# Antibody Fv design against a putative pterin-4-alpha-carbinolamine dehydratase

Target, a bacterial putative pterin-4-alpha-carbinolamine dehydratase: MEVYQKNEILEKLNSLEGWNYSGETITKTYEAASFHRGIGFVAQIGILADKADHHPDLTIQYNKITVSLATHSANGITEKDFSLAEQIEKAFAQ

Starting Fv (chains H: and L:, each numbered sequentially): VH: EVQLVESGGGLVQPGGSLRLSCAASGFTLSKYLMSWVRQAPGKGPEWVANISMKSGTKHYVDSVKGRFTISRDNAKNSLYLQMNSLRAEDTAVYYCARLYNNNYTIDYWGQGTLVTVSS VL: DIQMTQSPSSLSASVGDRVTVTCRASEFSENQLNWYQQKPGKAPKVLIYADDLLASGVPSRFSGSGSGTDFTLTISSLQPEDFATYYCQQQYDYKFTFGQGTKLEIK

All structures here are computed models, and the binding outcomes are predictions drawn from them, not measurements.

## The heavy-chain loops and their light-chain neighbors

The first candidate combined H:S52D and H:Y100D, and predicted affinity fell relative to the starting design, which remained the reference. H:Ser52 in CDR-H2 had grazed target Glu17 (residues without a prefix are the target's). H:Tyr100 in CDR-H3 had rested against Glu11 and Asn14 and hydrogen-bonded to the Glu11 backbone. The new complex could not be modeled reliably, but placing negative charges near glutamates may have caused repulsion.

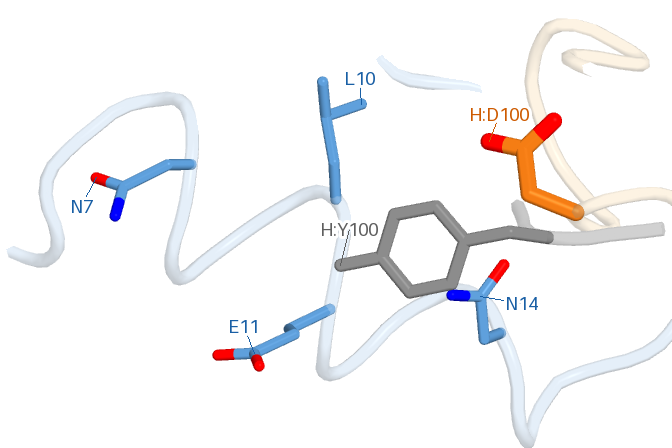
H:Y100D near Asn7, Leu10, Glu11 and Asn14, with the old side chain gray, the new one orange and target residues blue. Each close-up shows one of several predicted models, with close polar atoms joined by dashes; the text follows the consensus of the predictions, so the two can differ.

With H:N102W, L:Y49I and L:A50W, predicted affinity fell sharply. In the reference, H:Asn102 in CDR-H3 bonded to the Trp19 backbone, framework residue L:Tyr49 lay against Leu10, and L:Ala50 in CDR-L2 made a backbone hydrogen bond to Lys6. No dependable binding arrangement emerged. The tryptophans might have crowded the interface, though no single change could be blamed.

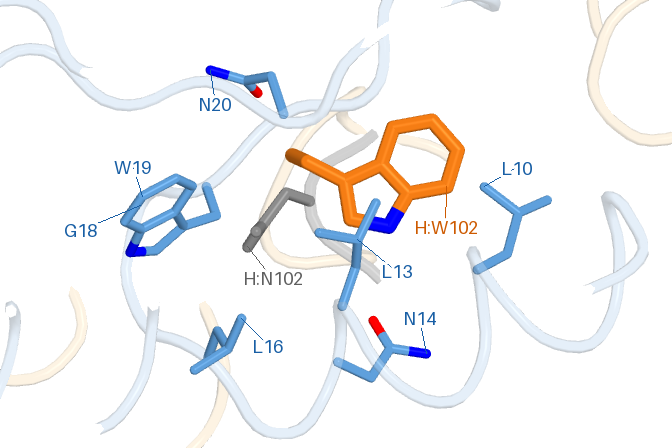
H:N102W with target Leu13, Asn14, Trp19 and nearby residues.

H:S52M was tried alone, and predicted affinity rose. Where serine had only brushed Glu17, methionine packed against it. H:Lys54 also gained packing there, and both H:Lys54 and H:Ser55 gained backbone hydrogen bonds to Glu17. Glutamate has a hydrocarbon stem beneath its charged tip, and a flexible nonpolar side chain lying along it plausibly helped seat the whole loop. This became the reference.

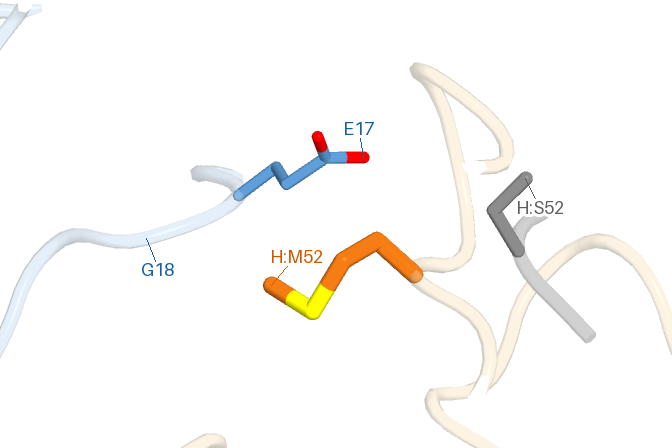
H:S52M beside target Glu17 and Gly18.

Combining H:S55F, L:L53V and L:Y94L brought a steep fall in predicted affinity. H:Ser55 had held Glu17 through backbone and side-chain hydrogen bonds, L:Leu53 in CDR-L2 had covered Lys6 and Asn7, and L:Tyr94 in CDR-L3 had no consistent contact. The modeled complex was too uncertain to interpret. Phenylalanine cannot replace serine's hydroxyl bond, which is one possible cause.

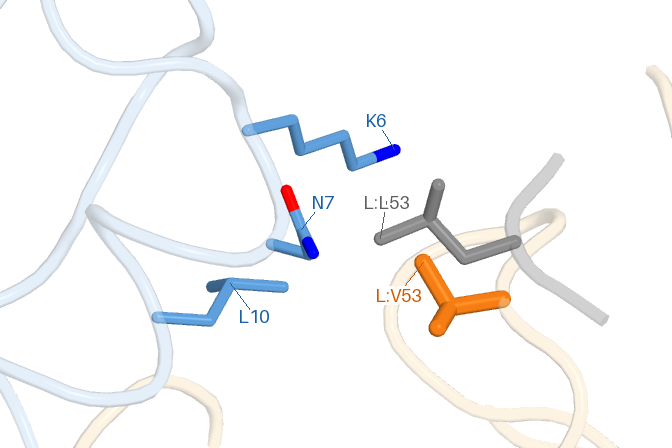
L:L53V near target Lys6, Asn7 and Leu10.

## CDR-L2 and the heavy-chain contacts from Leu13 to Glu17

Predicted affinity fell for L:Y49Q with L:L53D. Glutamine lost the tyrosine's contact with Leu10, while aspartate gave up the leucine's packing on Lys6 and Asn7 and only skimmed Leu10. H:Asn101 gained hydrogen bonds to the Leu13 and Gly18 backbones, but these apparently did not make up for the loss. This stretch of target helix seemed to prefer nonpolar cover, even near a lysine.

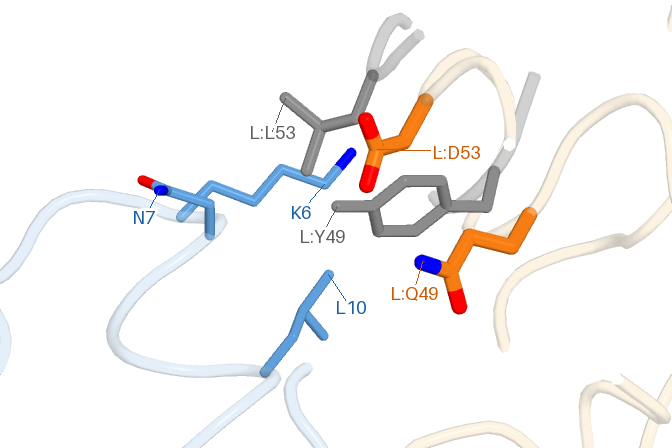
L:L53D and L:Y49Q facing target Lys6, Asn7 and Leu10.

The next candidate carried H:N102I and L:D51G, and its predicted affinity also fell. Isoleucine packed against Leu10 and Leu13 but could not make asparagine's hydrogen bonds to the Leu13 and Leu16 backbones. Glycine lost a faint CDR-L2 contact with Lys6, while H:Tyr100 gained a hydrogen bond to Glu11. The branched isoleucine may have fitted awkwardly, or glycine may have loosened its loop.

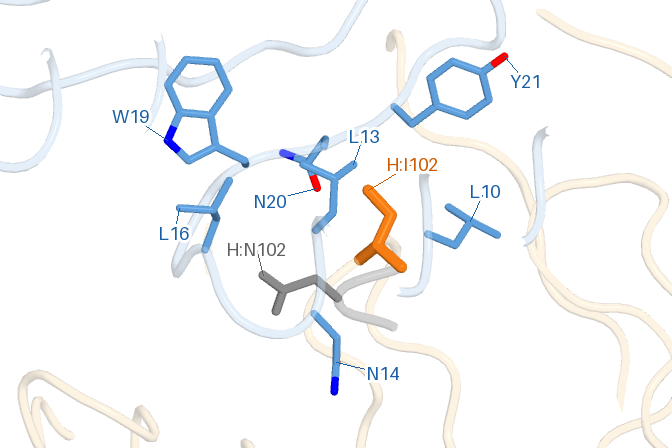
H:N102I among target Leu10, Leu13, Leu16 and their neighbors.

H:M52N and H:S55Y together produced a large fall in predicted affinity. Both replaced residues had engaged Glu17, methionine by packing and serine by hydrogen bonding. No trustworthy model of the complex resulted. Shortening one side chain while enlarging the other probably disturbed the fit of CDR-H2 around the glutamate.

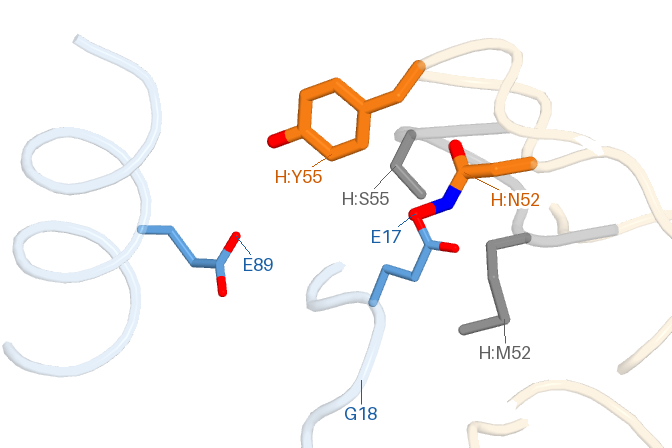
H:S55Y and H:M52N with target Glu17, Gly18 and Glu89.

For L:A50Y plus L:L53V, predicted affinity fell. Tyrosine reached Lys6, Leu10 and Tyr21 and bonded to the Tyr21 backbone, but the alanine's backbone bond to Lys6 was gone. The shorter valine kept Lys6 and lost Asn7. The original close fit against the helix may have mattered more than the ring's added reach.

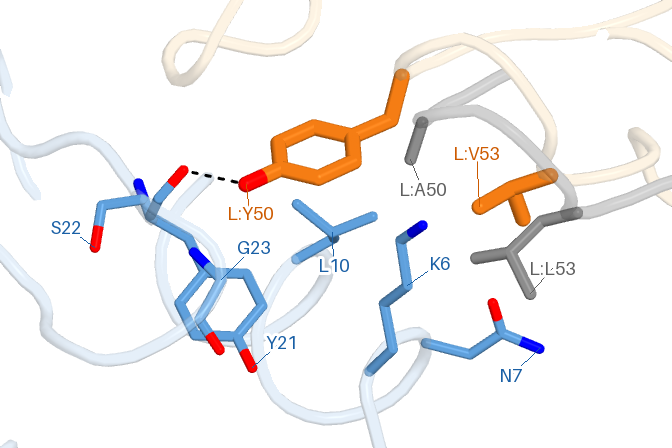
L:A50Y and L:L53V near target Lys6, Asn7, Leu10 and Tyr21.

Predicted affinity fell a long way with H:M53G, H:S55N and L:D52S. H:Met53 had packed against Glu17, H:Ser55 had hydrogen-bonded to it, and L:Asp52 had formed a salt bridge with Lys6. The candidate's placement on the target was unresolved. Altering contacts in both CDR-H2 and CDR-L2 could have weakened both attachment points, and the reference still carried only H:S52M.

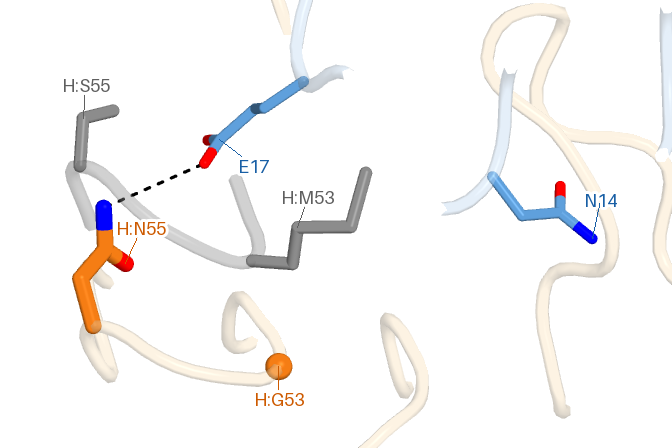
H:M53G and H:S55N with target Asn14 and Glu17.

## CDR-H3 and position H:52

H:N102A and H:D107E came next, and predicted affinity rose. Alanine gave up asparagine's bonds to the Leu13 and Leu16 backbones but stayed packed against Leu13. Nearby, H:Tyr100 gained a hydrogen bond to Glu11, and H:Asn101 gained one to the Leu13 backbone. H:107, also in CDR-H3, made no lasting target contact in either form. A smaller residue at H:102 may have let the loop settle, although an indirect effect of H:Glu107 was possible. Both changes entered the reference.

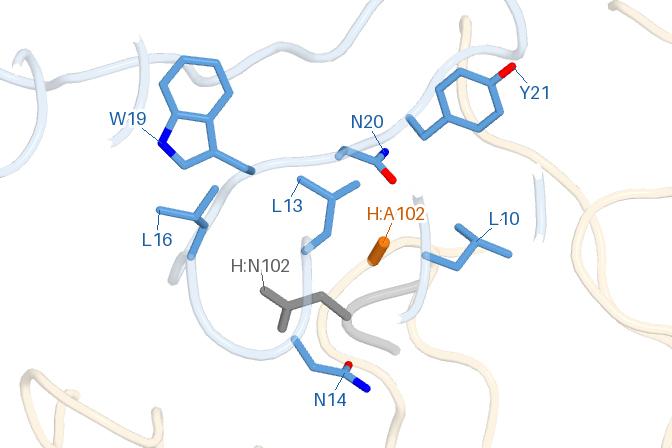
H:N102A near target Leu10, Leu13, Asn14 and Leu16.

On its own, H:M52G made predicted affinity fall. Glycine hardly met Glu17, and CDR-H3 lost the bonds from H:Tyr100 to Glu11 and from H:Asn101 to the Leu13 and Leu16 backbones. New contacts appeared from H:Asn101 to the Asn14 backbone and from L:Tyr94 to Gly18, but seemingly did not compensate. This suggested that the methionine helped position more than its own loop.

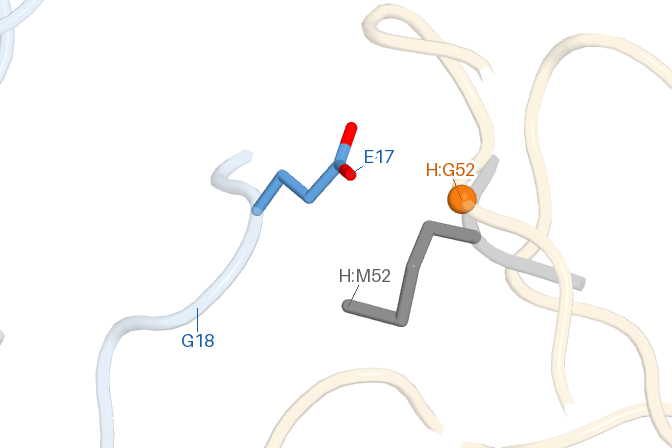
H:M52G beside target Glu17 and Gly18.

A fall in predicted affinity also followed H:M52A, H:A102Q and H:N103H. Alanine kept only a glancing contact with Glu17, and glutamine packed against Asn20 instead of Leu13. Histidine in CDR-H3 made firmer contact with Leu10 than asparagine had, but L:Tyr49 lost its packing there. The result fitted a preference for length at H:52 and compactness at H:102, without separating the two.

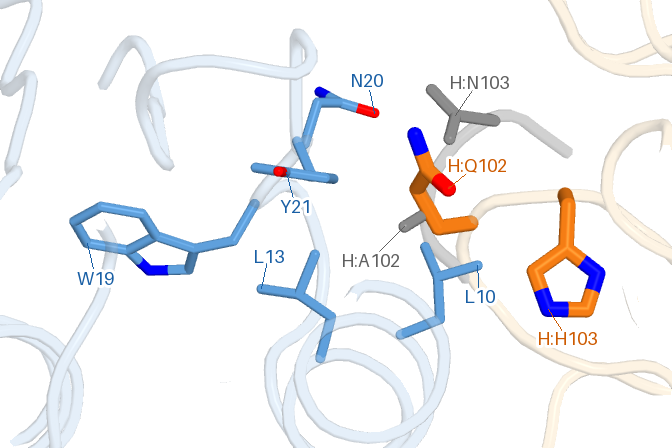
H:A102Q and H:N103H near target Leu10, Leu13 and Asn20.

When H:M52K, H:Y100L and H:A102N were combined, predicted affinity fell heavily. Lysine still packed against Glu17 but showed no salt bridge. Leucine lost the tyrosine's bond to Glu11 and just grazed Asn14. The restored asparagine contacted Leu10 and Leu13 and bonded to the Tyr21 backbone. These contacts did not explain so large a drop.

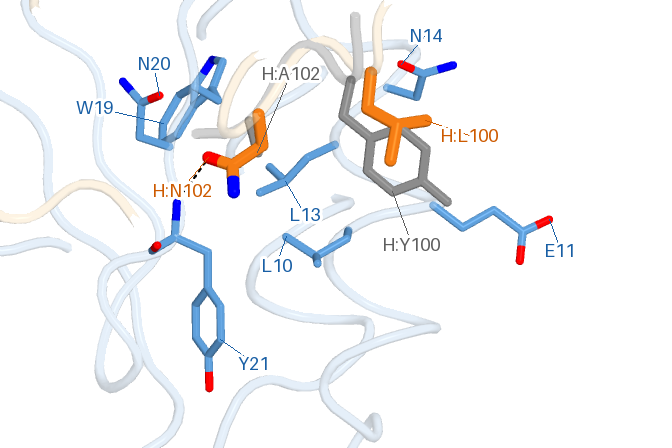
H:A102N and H:Y100L with target Leu10, Glu11, Leu13, Asn14 and Tyr21.

## CDR-H3 with CDR-L1 and CDR-L3

Pairing H:Y100L with L:Q32F made predicted affinity rise. Leucine again gave up the Glu11 bond, but this time packed against Asn14. In CDR-L1, phenylalanine turned glutamine's marginal contacts with Lys6 and Tyr21 into real packing, and L:Glu30 gained contact with Ser22. An aromatic ring suits both a lysine's stem and another ring, which may explain the gain. Neither change was tested alone, but leucine at H:100 was evidently acceptable in this setting. This became the reference.

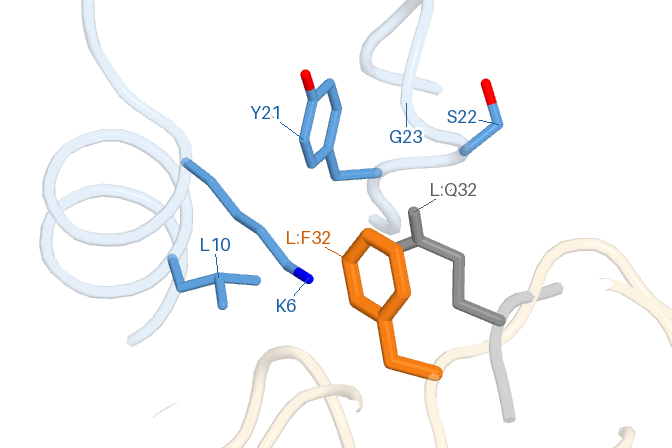
L:Q32F near target Lys6, Leu10, Tyr21 and Ser22.

With H:N101I, H:N103S and L:Q91E, predicted affinity rose, and all three were kept. Isoleucine lost asparagine's bonds to the Leu13 and Leu16 backbones, retained the backbone bond and packing at Asn14, and reached Glu17. H:Ala102 also gained packing on Asn14. H:103 had no stable contact before or after, and L:91 in CDR-L3 lost a slight touch on Asn20. The L:Glu30 contact with Ser22 and the L:Phe32 contact with Tyr21 disappeared. Closer nonpolar packing around Asn14 and Glu17 was a plausible explanation, though the changes were not separated.

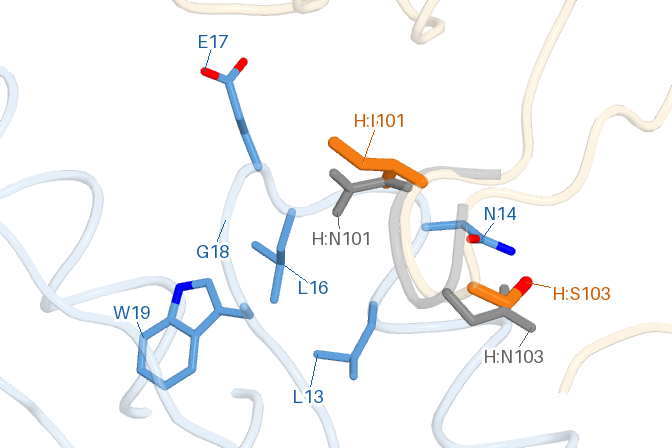
H:N101I and H:N103S with target Leu13, Asn14, Leu16 and Glu17.

## What the predictions favor

That last candidate was the best overall, with a confidently modeled interface and predicted affinity far above the start. It carried H:S52M, H:Y100L, H:N101I, H:N102A, H:N103S, H:D107E, L:Q32F and L:Q91E.

Final Fv: VH: EVQLVESGGGLVQPGGSLRLSCAASGFTLSKYLMSWVRQAPGKGPEWVANIMMKSGTKHYVDSVKGRFTISRDNAKNSLYLQMNSLRAEDTAVYYCARLLIASYTIEYWGQGTLVTVSS VL: DIQMTQSPSSLSASVGDRVTVTCRASEFSENFLNWYQQKPGKAPKVLIYADDLLASGVPSRFSGSGSGTDFTLTISSLQPEDFATYYCQQEYDYKFTFGQGTKLEIK

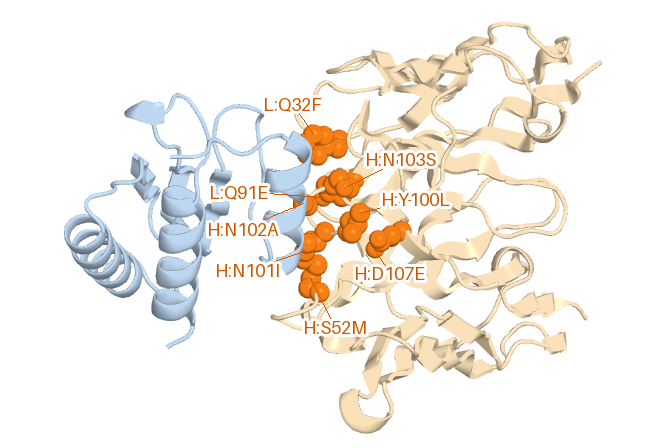
The final complex, with the target pale blue, the binder pale orange and side chains that differ from the start as orange spheres.

At target Glu17, the predictions favored nonpolar packing backed by hydrogen bonds. The clearest evidence was for a long, uncharged side chain at H:52, where methionine beat serine and glycine in single-change comparisons. H:Met53 packed along Ser15, Leu16 and Glu17, while H:Lys54 and the small, polar H:Ser55 supplied the hydrogen bonds.

Around Asn14, they favored aliphatic residues at H:100 and H:101 and a compact alanine at H:102, which also met Leu10 and Leu13. The backbone bonds from H:101 and H:102 to Asn14 needed no polar side chain.

At Lys6, they favored a salt bridge from L:Asp52 and a backbone bond from the small L:Ala50. Nonpolar cover came from L:Leu53, which also reached Asn7, and L:Phe32, which also reached Leu10.

Changes to avoid, on evidence from combined candidates only, included acidic residues at H:52 and H:100, replacing H:Ser55, bulk at H:102 or L:50, and shorter or polar substitutes for L:Tyr49 and L:Leu53.